Side-chain swaps in a minibinder against a Tectomicrobia thiaminase-2/PQQC domain-containing protein

The surface covered by the binder was a patch of beta strands, bordered by loops and helices, on a thiaminase-2/PQQC domain-containing protein from unclassified Candidatus Tectomicrobia. The binder was a helical minibinder of 81 residues. All structures were computed, and each effect came from comparing predicted interfaces, with nothing measured.

Target sequence: MSTDPFHVRSCALIVRMEGLPSAINLRELRDRVERCSPSCLYHHFVERLLRPTFDDPEFTNDFAAWACRALGDTVLAERLGVLDPFSADSIEALRGQVSEILEERLAEADHIPSVDPGKAFYFTRASMAVFDSGMRINEPSEILGALQRMTRASIYFHFVEGRFRRKEEGDDFSAWLRSNGELGEKLAASVSAVDVAFFSLRSLKNELVQRSQRILEHEAERSR

Starting binder sequence: MTKEELKKKIIELFEEVEKLLNKFIEISNDPDMIEFSRENYESLKSKIRKYKGEYSIEELEDLIDQLQVFIMFFKYLLKKQ

Folding the sequences together gives this model.
Amino acid sequence: MSTDPFHVRSCALIVRMEGLPSAINLRELRDRVERCSPSCLYHHFVERLLRPTFDDPEFTNDFAAWACRALGDTVLAERLGVLDPFSADSIEALRGQVSEILEERLAEADHIPSVDPGKAFYFTRASMAVFDSGMRINEPSEILGALQRMTRASIYFHFVEGRFRRKEEGDDFSAWLRSNGELGEKLAASVSAVDVAFFSLRSLKNELVQRSQRILEHEAERSR
Amino acid sequence: MTKEELKKKIIELFEEVEKLLNKFIEISNDPDMIEFSRENYESLKSKIRKYKGEYSIEELEDLIDQLQVFIMFFKYLLKKQ
């Protein structure tokens, strides 16, 4: 059993303009996607989960959302919406997938699809301020209560960002749980199995809570 | 929590956010961060004003979560001064 508690951190995005002109048509979007930084792509695919938007996001990335809401192009929105940044080999592979979809859609159009200036796509990037939330988890059995109390920003940092930081080793919760005895290993196996793609942070938090609860209830029944 | 308890907590948390933002603006020498903080505050204020009677318990809980993140963030910024 680990002697160190889990230190729950939280985060906040400091969002800035990428320094590229906004896009008002599909060709400009393609051109800017080819030129924008990896951080910009990561923001529009992953960090967008932290933006204070409402509940279940209709689209999994900002490009799909813009295609639907600004261009009115549901075909393009669907093609972009199936992209999974967590399955891509790299951010550059993801860029290639976006670029290919945009190129194919441009080739299918008789005219360059355009939007009103008020519906331009703005390219942004973020940096993340990470800070101690003050919450500690001392042993695996506390994980359920901690998940219920922590903010979504903590879920994002430890689970979503954790997967990008740890790659094949999984998220921060699973890594800590796995080193904390038999109960920790059971919890880690369940938590790490959650597919982060296509979840809002609210639904992701709910899923983590439900899975943890099932394991703990099962363990309580076995011990009686 | 009941909707009434959630509404009361939102008011309390929003007042705390305002207090922390005002402190930050007074002592910060980073104009970009001041502008970012004001924009986020105004977005949050707009959501709270629009809220009056239309939000579900889940939406109220989401708003509380956002307020708590802002409070932690501004406390972090103030410690860095």
């Amino acid at each position: 059993m680990s002697t160190d508690p889990f230190h729950v951190r939280s985060c906040a995005l400091i969002v800035r303009m990428e320094g590229l002109p906004s896009a008002i048509n599909l060709r400009e979007l393609r051109d800017r996607v080819e030129r924008c930084s990896p951080s910009c792509l990561y923001h529009h695919f992953v960090e967008r989960l932290l933006r204070p938007t409402f509940d279940d996001p209709e689209f999994t990335n900002d490009f799909a959302a813009w295609a639907c809401r600004a261009l009115g192009d549901t075909v393009l929105a669907e093609r972009l919406g199936v992209l999974d940044p967590f399955s891509a080999d790299s951010i550059e592979a993801l860029r290639g997938q976006v670029s290919e979809i945009l190129e194919e859609r441009l080739a299918e159009a008789d005219h360059i699809p355009s939007v009103d200036p008020g519906k331009a796509f703005y390219f942004t990037r973020a940096s993340m301020a990470v800070f101690d939330s003050g919450m500690r988890i001392n042993e695996p059995s506390e994980i359920l209560g901690a998940l219920q109390r922590m903010t979504r920003a903590s879920i994002y940092f430890h689970f979503v960002e954790g997967r990008f930081r740890r790659k094949e080793e999984g998220d921060d919760f699973s890594a800590w749980l796995r080193s904390n005895g038999e109960l920790g290993e059971k919890l880690a196996a369940s938590v790490s199995a959650v597919d982060v793609a296509f979840f809002s942070l609210r639904s992701l938090k709910n899923e983590l809570v439900q899975r943890s609860q099932r394991i703990l209830e099962h363990e309580a029944e076995r011990s009686r | 929590m009941t909707k009434e308890e959630l509404k009361k907590k939102i008011i309390e948390l929003f007042e705390e956010v305002e207090k922390l933002l005002n402190k930050f603006i007074e002592i910060s020498n980073d104009p970009d961060m001041i502008e970012f903080s004001r924009e986020n505050y105004e977005s949050l204020k707009s959501k709270i004003r629009k809220y009056k009677g239309e939000y579900s318990i889940e939406e109220l809980e989401d708003l509380i979560d956002q307020l708590q993140v802002f409070i932690m963030f501004f406390k972090y910024l103030l410690k860095k001064q």

Each variant was made from the incumbent, the best design up to that point. The first changed the binder's Met33 to Glu in helix 2, and Phe73 to His and Tyr76 to Arg in helix 3. It was predicted to diminish binding. All three swaps put polar or charged groups in place of more hydrophobic ones. Neither this variant nor the starting design could be placed reliably on the target, so contacts offered no explanation. The starting design stayed.

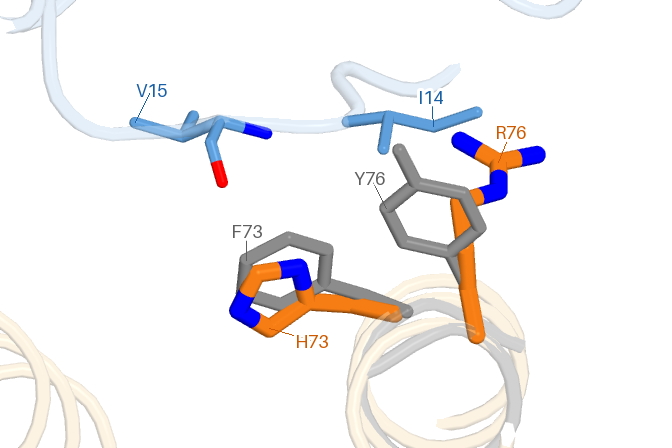
Phe73 to His and Tyr76 to Arg near target Ile14 and Val15, with the old binder laid onto the new pose, old side chains in gray, new ones in orange and target residues in blue. These views use one predicted model apiece and draw its polar contacts as dashes; the description keeps to bonds found in a majority of the models.

Phe73 to Leu, on its own, was predicted to boost binding. The binder now took up a definite position, with Leu73 against Ala12 and Phe131 on the target's strands. A smaller, branched side chain may have settled more easily onto this nonpolar patch, at least in the starting sequence. This variant became the incumbent.

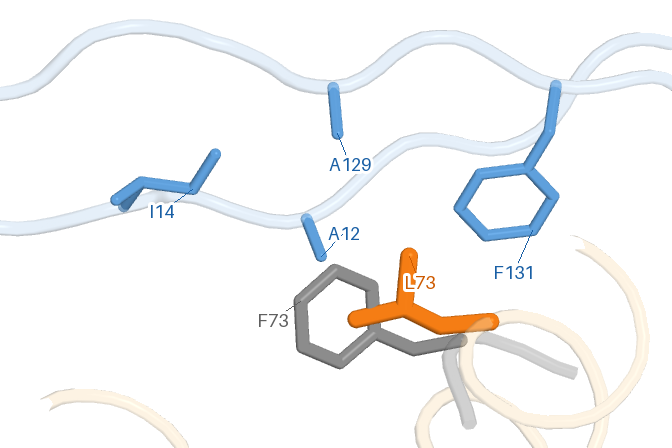
Phe73 to Leu, with target Ala12, Ile14, Ala129 and Phe131.

Glu15 to Asn in helix 1, together with Leu73 to Met, diminished predicted binding. Binder Glu15 had made no lasting contact, whereas Leu73 had rested on target Ala12 and Phe131. With both replaced, the binder's placement became uncertain again. Either altered packing or asparagine's poor fit to a helix could have been responsible, and neither swap was kept.

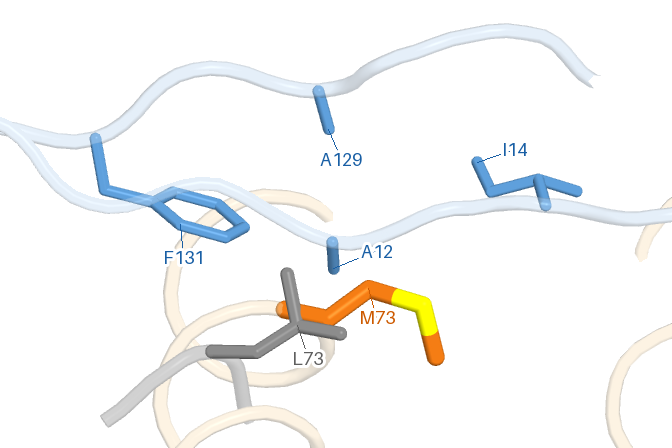
Leu73 to Met, with target Ala12, Ile14, Ala129 and Phe131.

A variant combining Tyr55 to Phe in a loop with Asp65 to Glu and Gln66 to Lys in helix 3 was predicted to diminish binding. Tyr55 had no regular partner on the target, and Gln66 had touched target Pro52. Asp65 had lain against target Thr151 and Arg152, forming a salt bridge with the arginine and a hydrogen bond to its backbone. The variant had no dependable pose and was dropped. Lengthening the acid and adding a positive charge next to it may have disturbed that pairing.

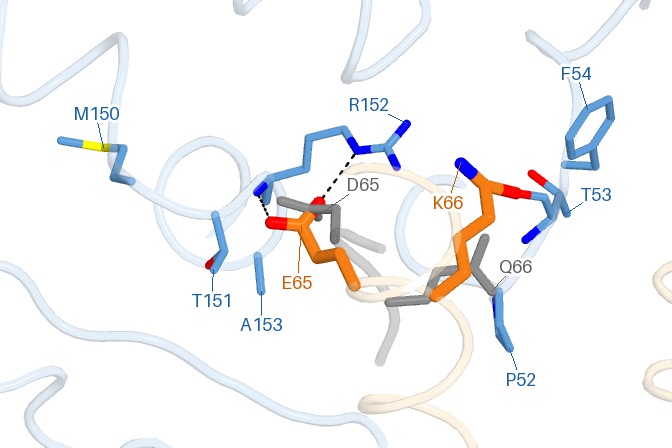
Asp65 to Glu and Gln66 to Lys, with target Pro52, Thr151 and Arg152.

Asp62 to Gln with Asp65 to Glu, both in helix 3, was predicted to diminish binding sharply. Both aspartates, about a helical turn apart, had formed salt bridges with target Arg152, and without them the binder found no clear position. Removing one charge while displacing the other plausibly undid this anchor. The aspartates stayed.

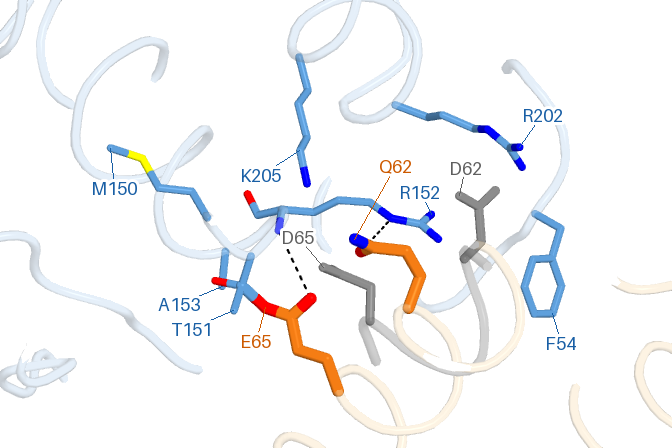
Asp62 to Gln and Asp65 to Glu, with target Thr151, Arg152, Arg202 and Lys205.

Changing Glu59 to Ile, Glu61 to Trp and Asp62 to Glu, all in helix 3, diminished predicted binding. In the incumbent, Glu59 leaned on target Phe54, Glu61 grazed target Arg152, and Asp62 paired with that arginine. The variant could not be positioned with confidence and was set aside. Losing acids near a basic patch may have mattered, as may the longer reach at position 62.

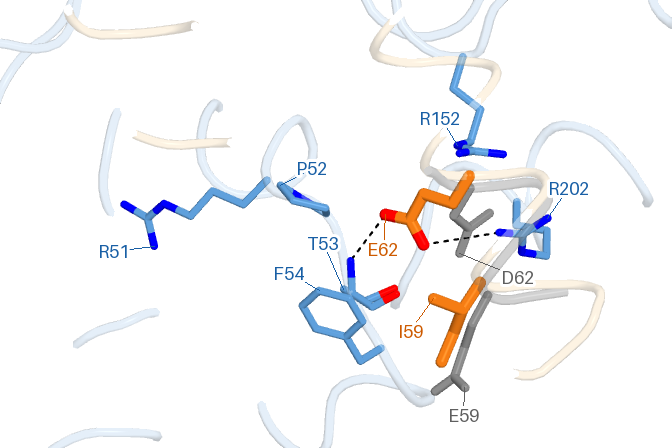
Asp62 to Glu and Glu59 to Ile, with target Phe54, Arg152 and Arg202.

Lys47 to Arg and Tyr51 to Ser in helix 2, with Glu58 to Ile in helix 3, were predicted to boost binding. Lys47 had contacted target Pro52 and Phe54, while Arg47 retained only Pro52. Position 51 made no consistent contact in either form. Ile58 lay against target Arg202, which Glu58 had only brushed, perhaps because an arginine's hydrocarbon stem can support nonpolar packing. Elsewhere, binder Met72 reached target Ser10, and binder Gln66 eased away from Pro52. All three swaps were carried forward, their separate shares unknown.

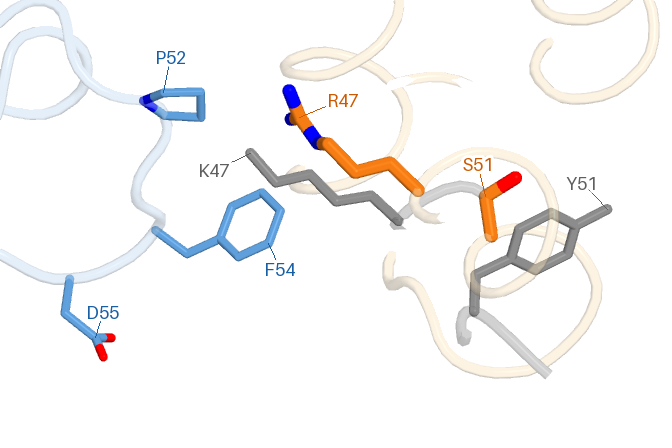
Lys47 to Arg and Tyr51 to Ser, with target Pro52, Phe54 and Asp55.

The single swap Val69 to Thr in helix 3 was predicted to diminish binding greatly. Valine had packed against target Thr151, but threonine only skimmed that residue and target Ser10, Cys11, Phe131 and Ala153. Binder Met72 also lost its contact with Ser10. Threonine has a hydroxyl in place of one of valine's methyl groups, and here that polar group apparently entered the interface without a partner. Valine was retained.

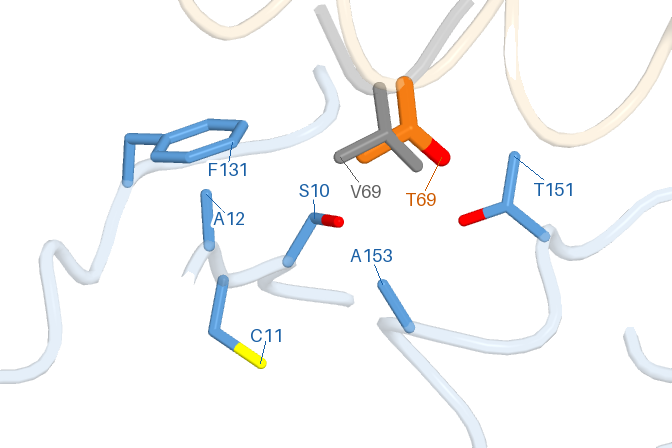
Val69 to Thr, with target Ser10, Cys11, Phe131, Thr151 and Ala153.

Asn40 to Ala in helix 2, plus Met72 to Glu and Leu78 to Ile in helix 3, boosted predicted binding. Ala40 met target Ile14, where asparagine had held no stable contact, and nearby binder Phe36 gained target Ala12, Ser127 and Met128. Glu72 kept methionine's contact with target Phe131 but gave up Ser10 and Ser133, while position 78 remained unengaged. Binder Met33 lost target Ile14, and binder Leu73 lost target Ala12. A small, helix-favoring alanine may have let helix 2 sit better on the strands, though no variant isolated it. The three swaps entered the incumbent.

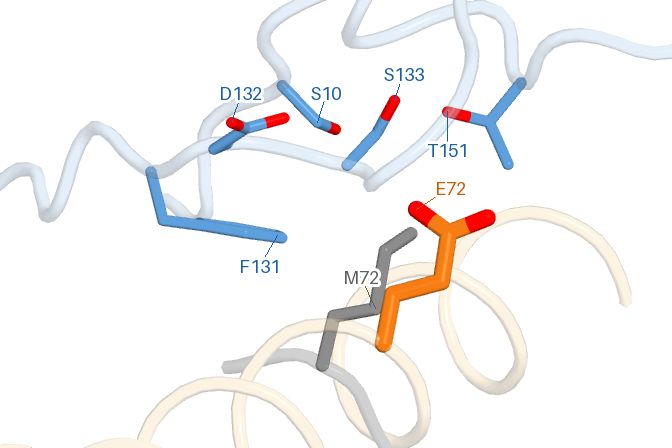
Met72 to Glu, with target Ser10, Phe131 and Ser133.

Asp62 to Asn with Leu73 to Phe left predicted binding about the same. Asn62 traded the salt bridge with target Arg152 for hydrogen bonds to target Arg202 and the backbone of Pro52 and Phe54. Phe73 covered target Ala12 and Ala129 as well as leucine's partner Phe131, so the aromatic ring could fit in this background. Binder Asp65 no longer packed against target Thr151. Gains and losses may have cancelled, and the incumbent was unchanged.

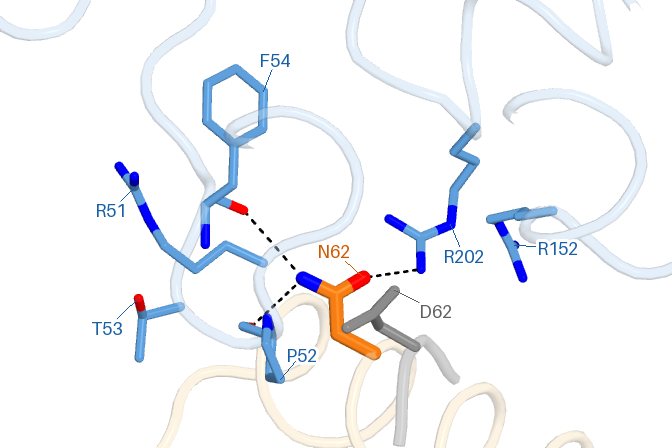
Asp62 to Asn, with target Pro52, Phe54, Arg152 and Arg202.

Pairing Gln66 to Asp with Leu73 to Met was predicted to boost binding. Gln66 had been in only faint contact with target Pro52, whereas Asp66 formed a salt bridge with target Arg152. Binder Asp62 added a backbone hydrogen bond to the same arginine. Met73 rested on target Phe131 just as leucine had, which made the enlarged acidic cluster the likelier explanation, although an unproven one. Both swaps were kept.

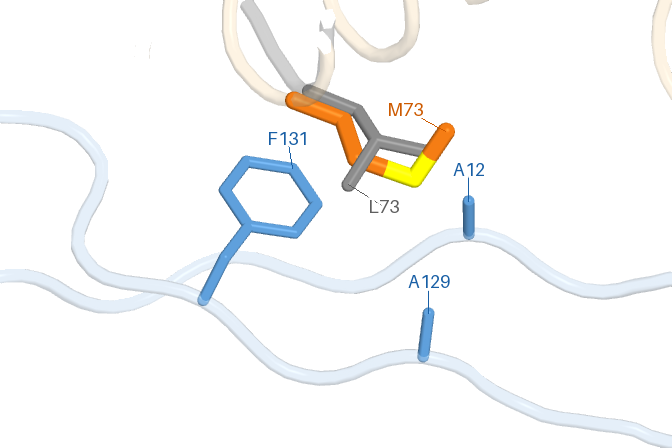
Leu73 to Met, with target Ala12, Ala129 and Phe131.

Ala40 to Asp and Asp62 to Trp together were predicted to diminish binding severely. Asp40 lost alanine's contact with target Ile14. Trp62 merely brushed target Arg202, whereas the aspartate had formed salt bridges with both Arg152 and Arg202 and touched Phe54. The binder shifted, and its Phe36 left target Ala12, Ser127 and Met128. Placing a charge at a nonpolar site and a bulky ring at a charged one probably upset both regions. The variant was discarded.

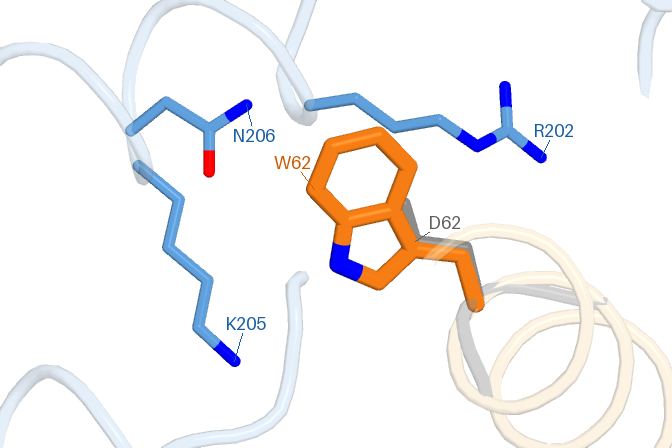
Asp62 to Trp, with the old binder laid onto the new pose, beside target Arg202, Lys205 and Asn206.

Val69 to Thr, with the adjacent Phe70 to Leu, was predicted to boost binding. Val69 had by then been nestled among target Ala12, Phe131, Thr151 and Ala153, and Thr69 exchanged that packing for a hydrogen bond to Thr151. Leu70 scarcely reached target Ala12, on which Phe70 had rested. Binder Ala40 and Glu72 lost target Ile14 and Phe131, respectively. Unlike in the earlier single swap, threonine had a hydrogen-bond partner, possibly thanks to its smaller neighbor or to swaps adopted in between. This variant took over as the incumbent.

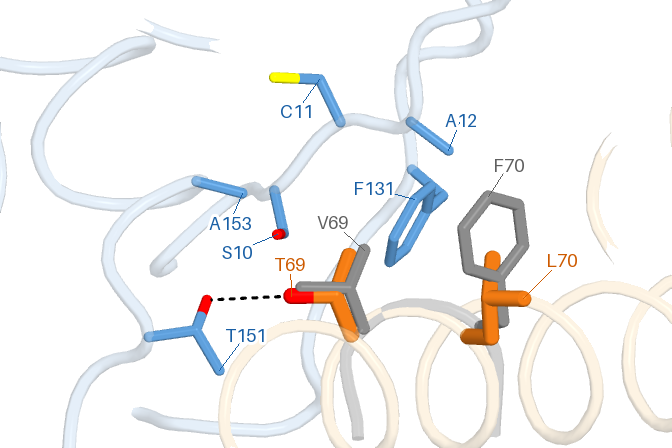
Val69 to Thr and Phe70 to Leu, with target Ala12, Phe131, Thr151 and Ala153.

Phe36 to Tyr in helix 2 with Asp65 to Leu in helix 3 diminished predicted binding by a wide margin. The binder adopted a different pose. Phe36 had spanned target Ala12, Ile14, Ser127, Met128 and Ala129, but Tyr36 lay on target Val15 and Arg51. Leu65 touched target Lys205 and could not reproduce aspartate's polar bonds with Arg152. The added hydroxyl, the lost charge or both may have dislodged the binder, and the incumbent stood.

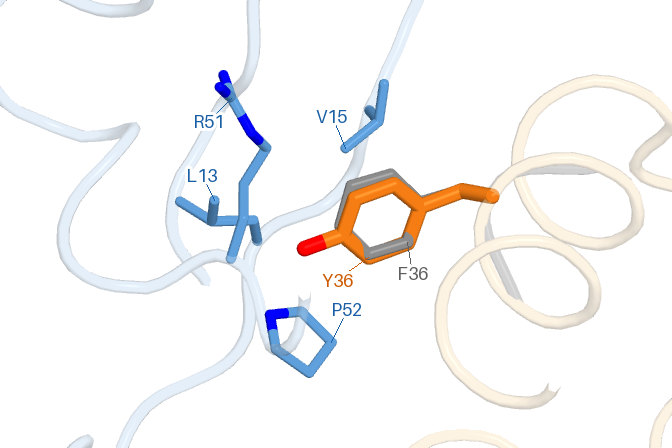
Phe36 to Tyr, with the old binder laid onto the new pose, beside target Leu13, Val15, Arg51 and Pro52.

Asp65 to Glu with Thr69 to Ser was predicted to diminish binding. Glu65 preserved aspartate's contacts and added a salt bridge with target Lys205, while Ser69 kept the hydrogen bond to target Thr151. Binder Ala40 and Glu72 even regained target Ile14 and Phe131. The contacts therefore did not explain the result. Neither swap was adopted.

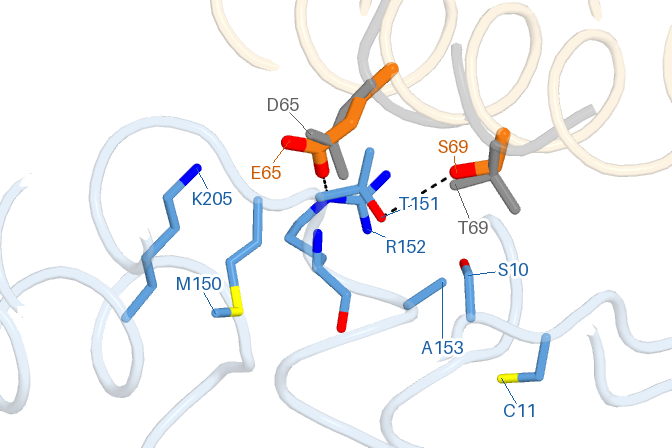
Asp65 to Glu and Thr69 to Ser, with target Thr151, Arg152 and Lys205.

The best design overall was the variant that introduced Thr69 and Leu70 together. It also carried Ala40, Arg47, Ser51, Ile58, Asp66, Glu72, Met73 and Ile78. Its interface was modelled with confidence, and it was predicted to bind far better than the starting design.

Final binder sequence: MTKEELKKKIIELFEEVEKLLNKFIEISNDPDMIEFSREAYESLKSRIRKSKGEYSIIELEDLIDDLQTLIEMFKYLIKKQ

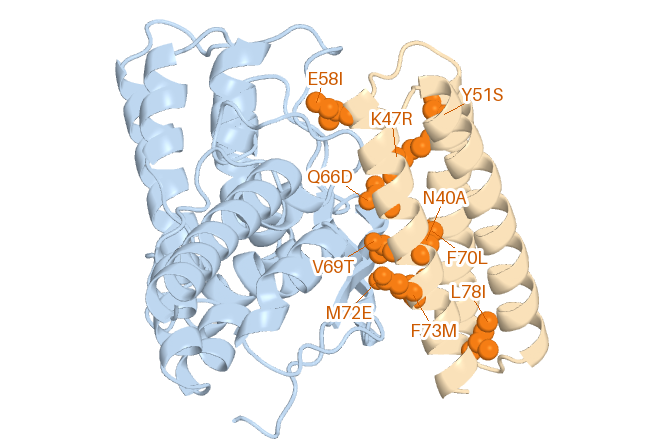
The whole final complex, with the target in pale blue, the binder in pale orange and side chains that differ from the start as orange spheres.

On the target's strands, the predictions favored mostly nonpolar cover. The binder supplied an aromatic Phe36 over target Ala12, Ile14 and Ser127 through Ala129, and set Met73 and Tyr76 against target Phe131. Position 73 accommodated Leu, Met or Phe, depending on the surrounding sequence. Around this patch, binder Glu39 paired with target Arg16, binder Arg47 rested on target Pro52, and binder Gln68 and Thr69 met target Thr151. At the basic patch, the predictions favored short acids at binder positions 62, 65 and 66 around target Arg152, with Asp62 and the nonpolar Ile58 also engaging target Arg202.

The predictions argued against threonine at binder position 69 when its hydroxyl lacked a partner. They also disfavored variants with Gln, Glu or Trp at 62, Glu or Leu at 65, Lys at 66, Asp at 40 or Tyr at 36, although each of these came with other swaps. Of the replacements for Asp62, only the similarly sized asparagine appeared in a variant that held level, suggesting that side-chain length mattered alongside charge near the target's arginines.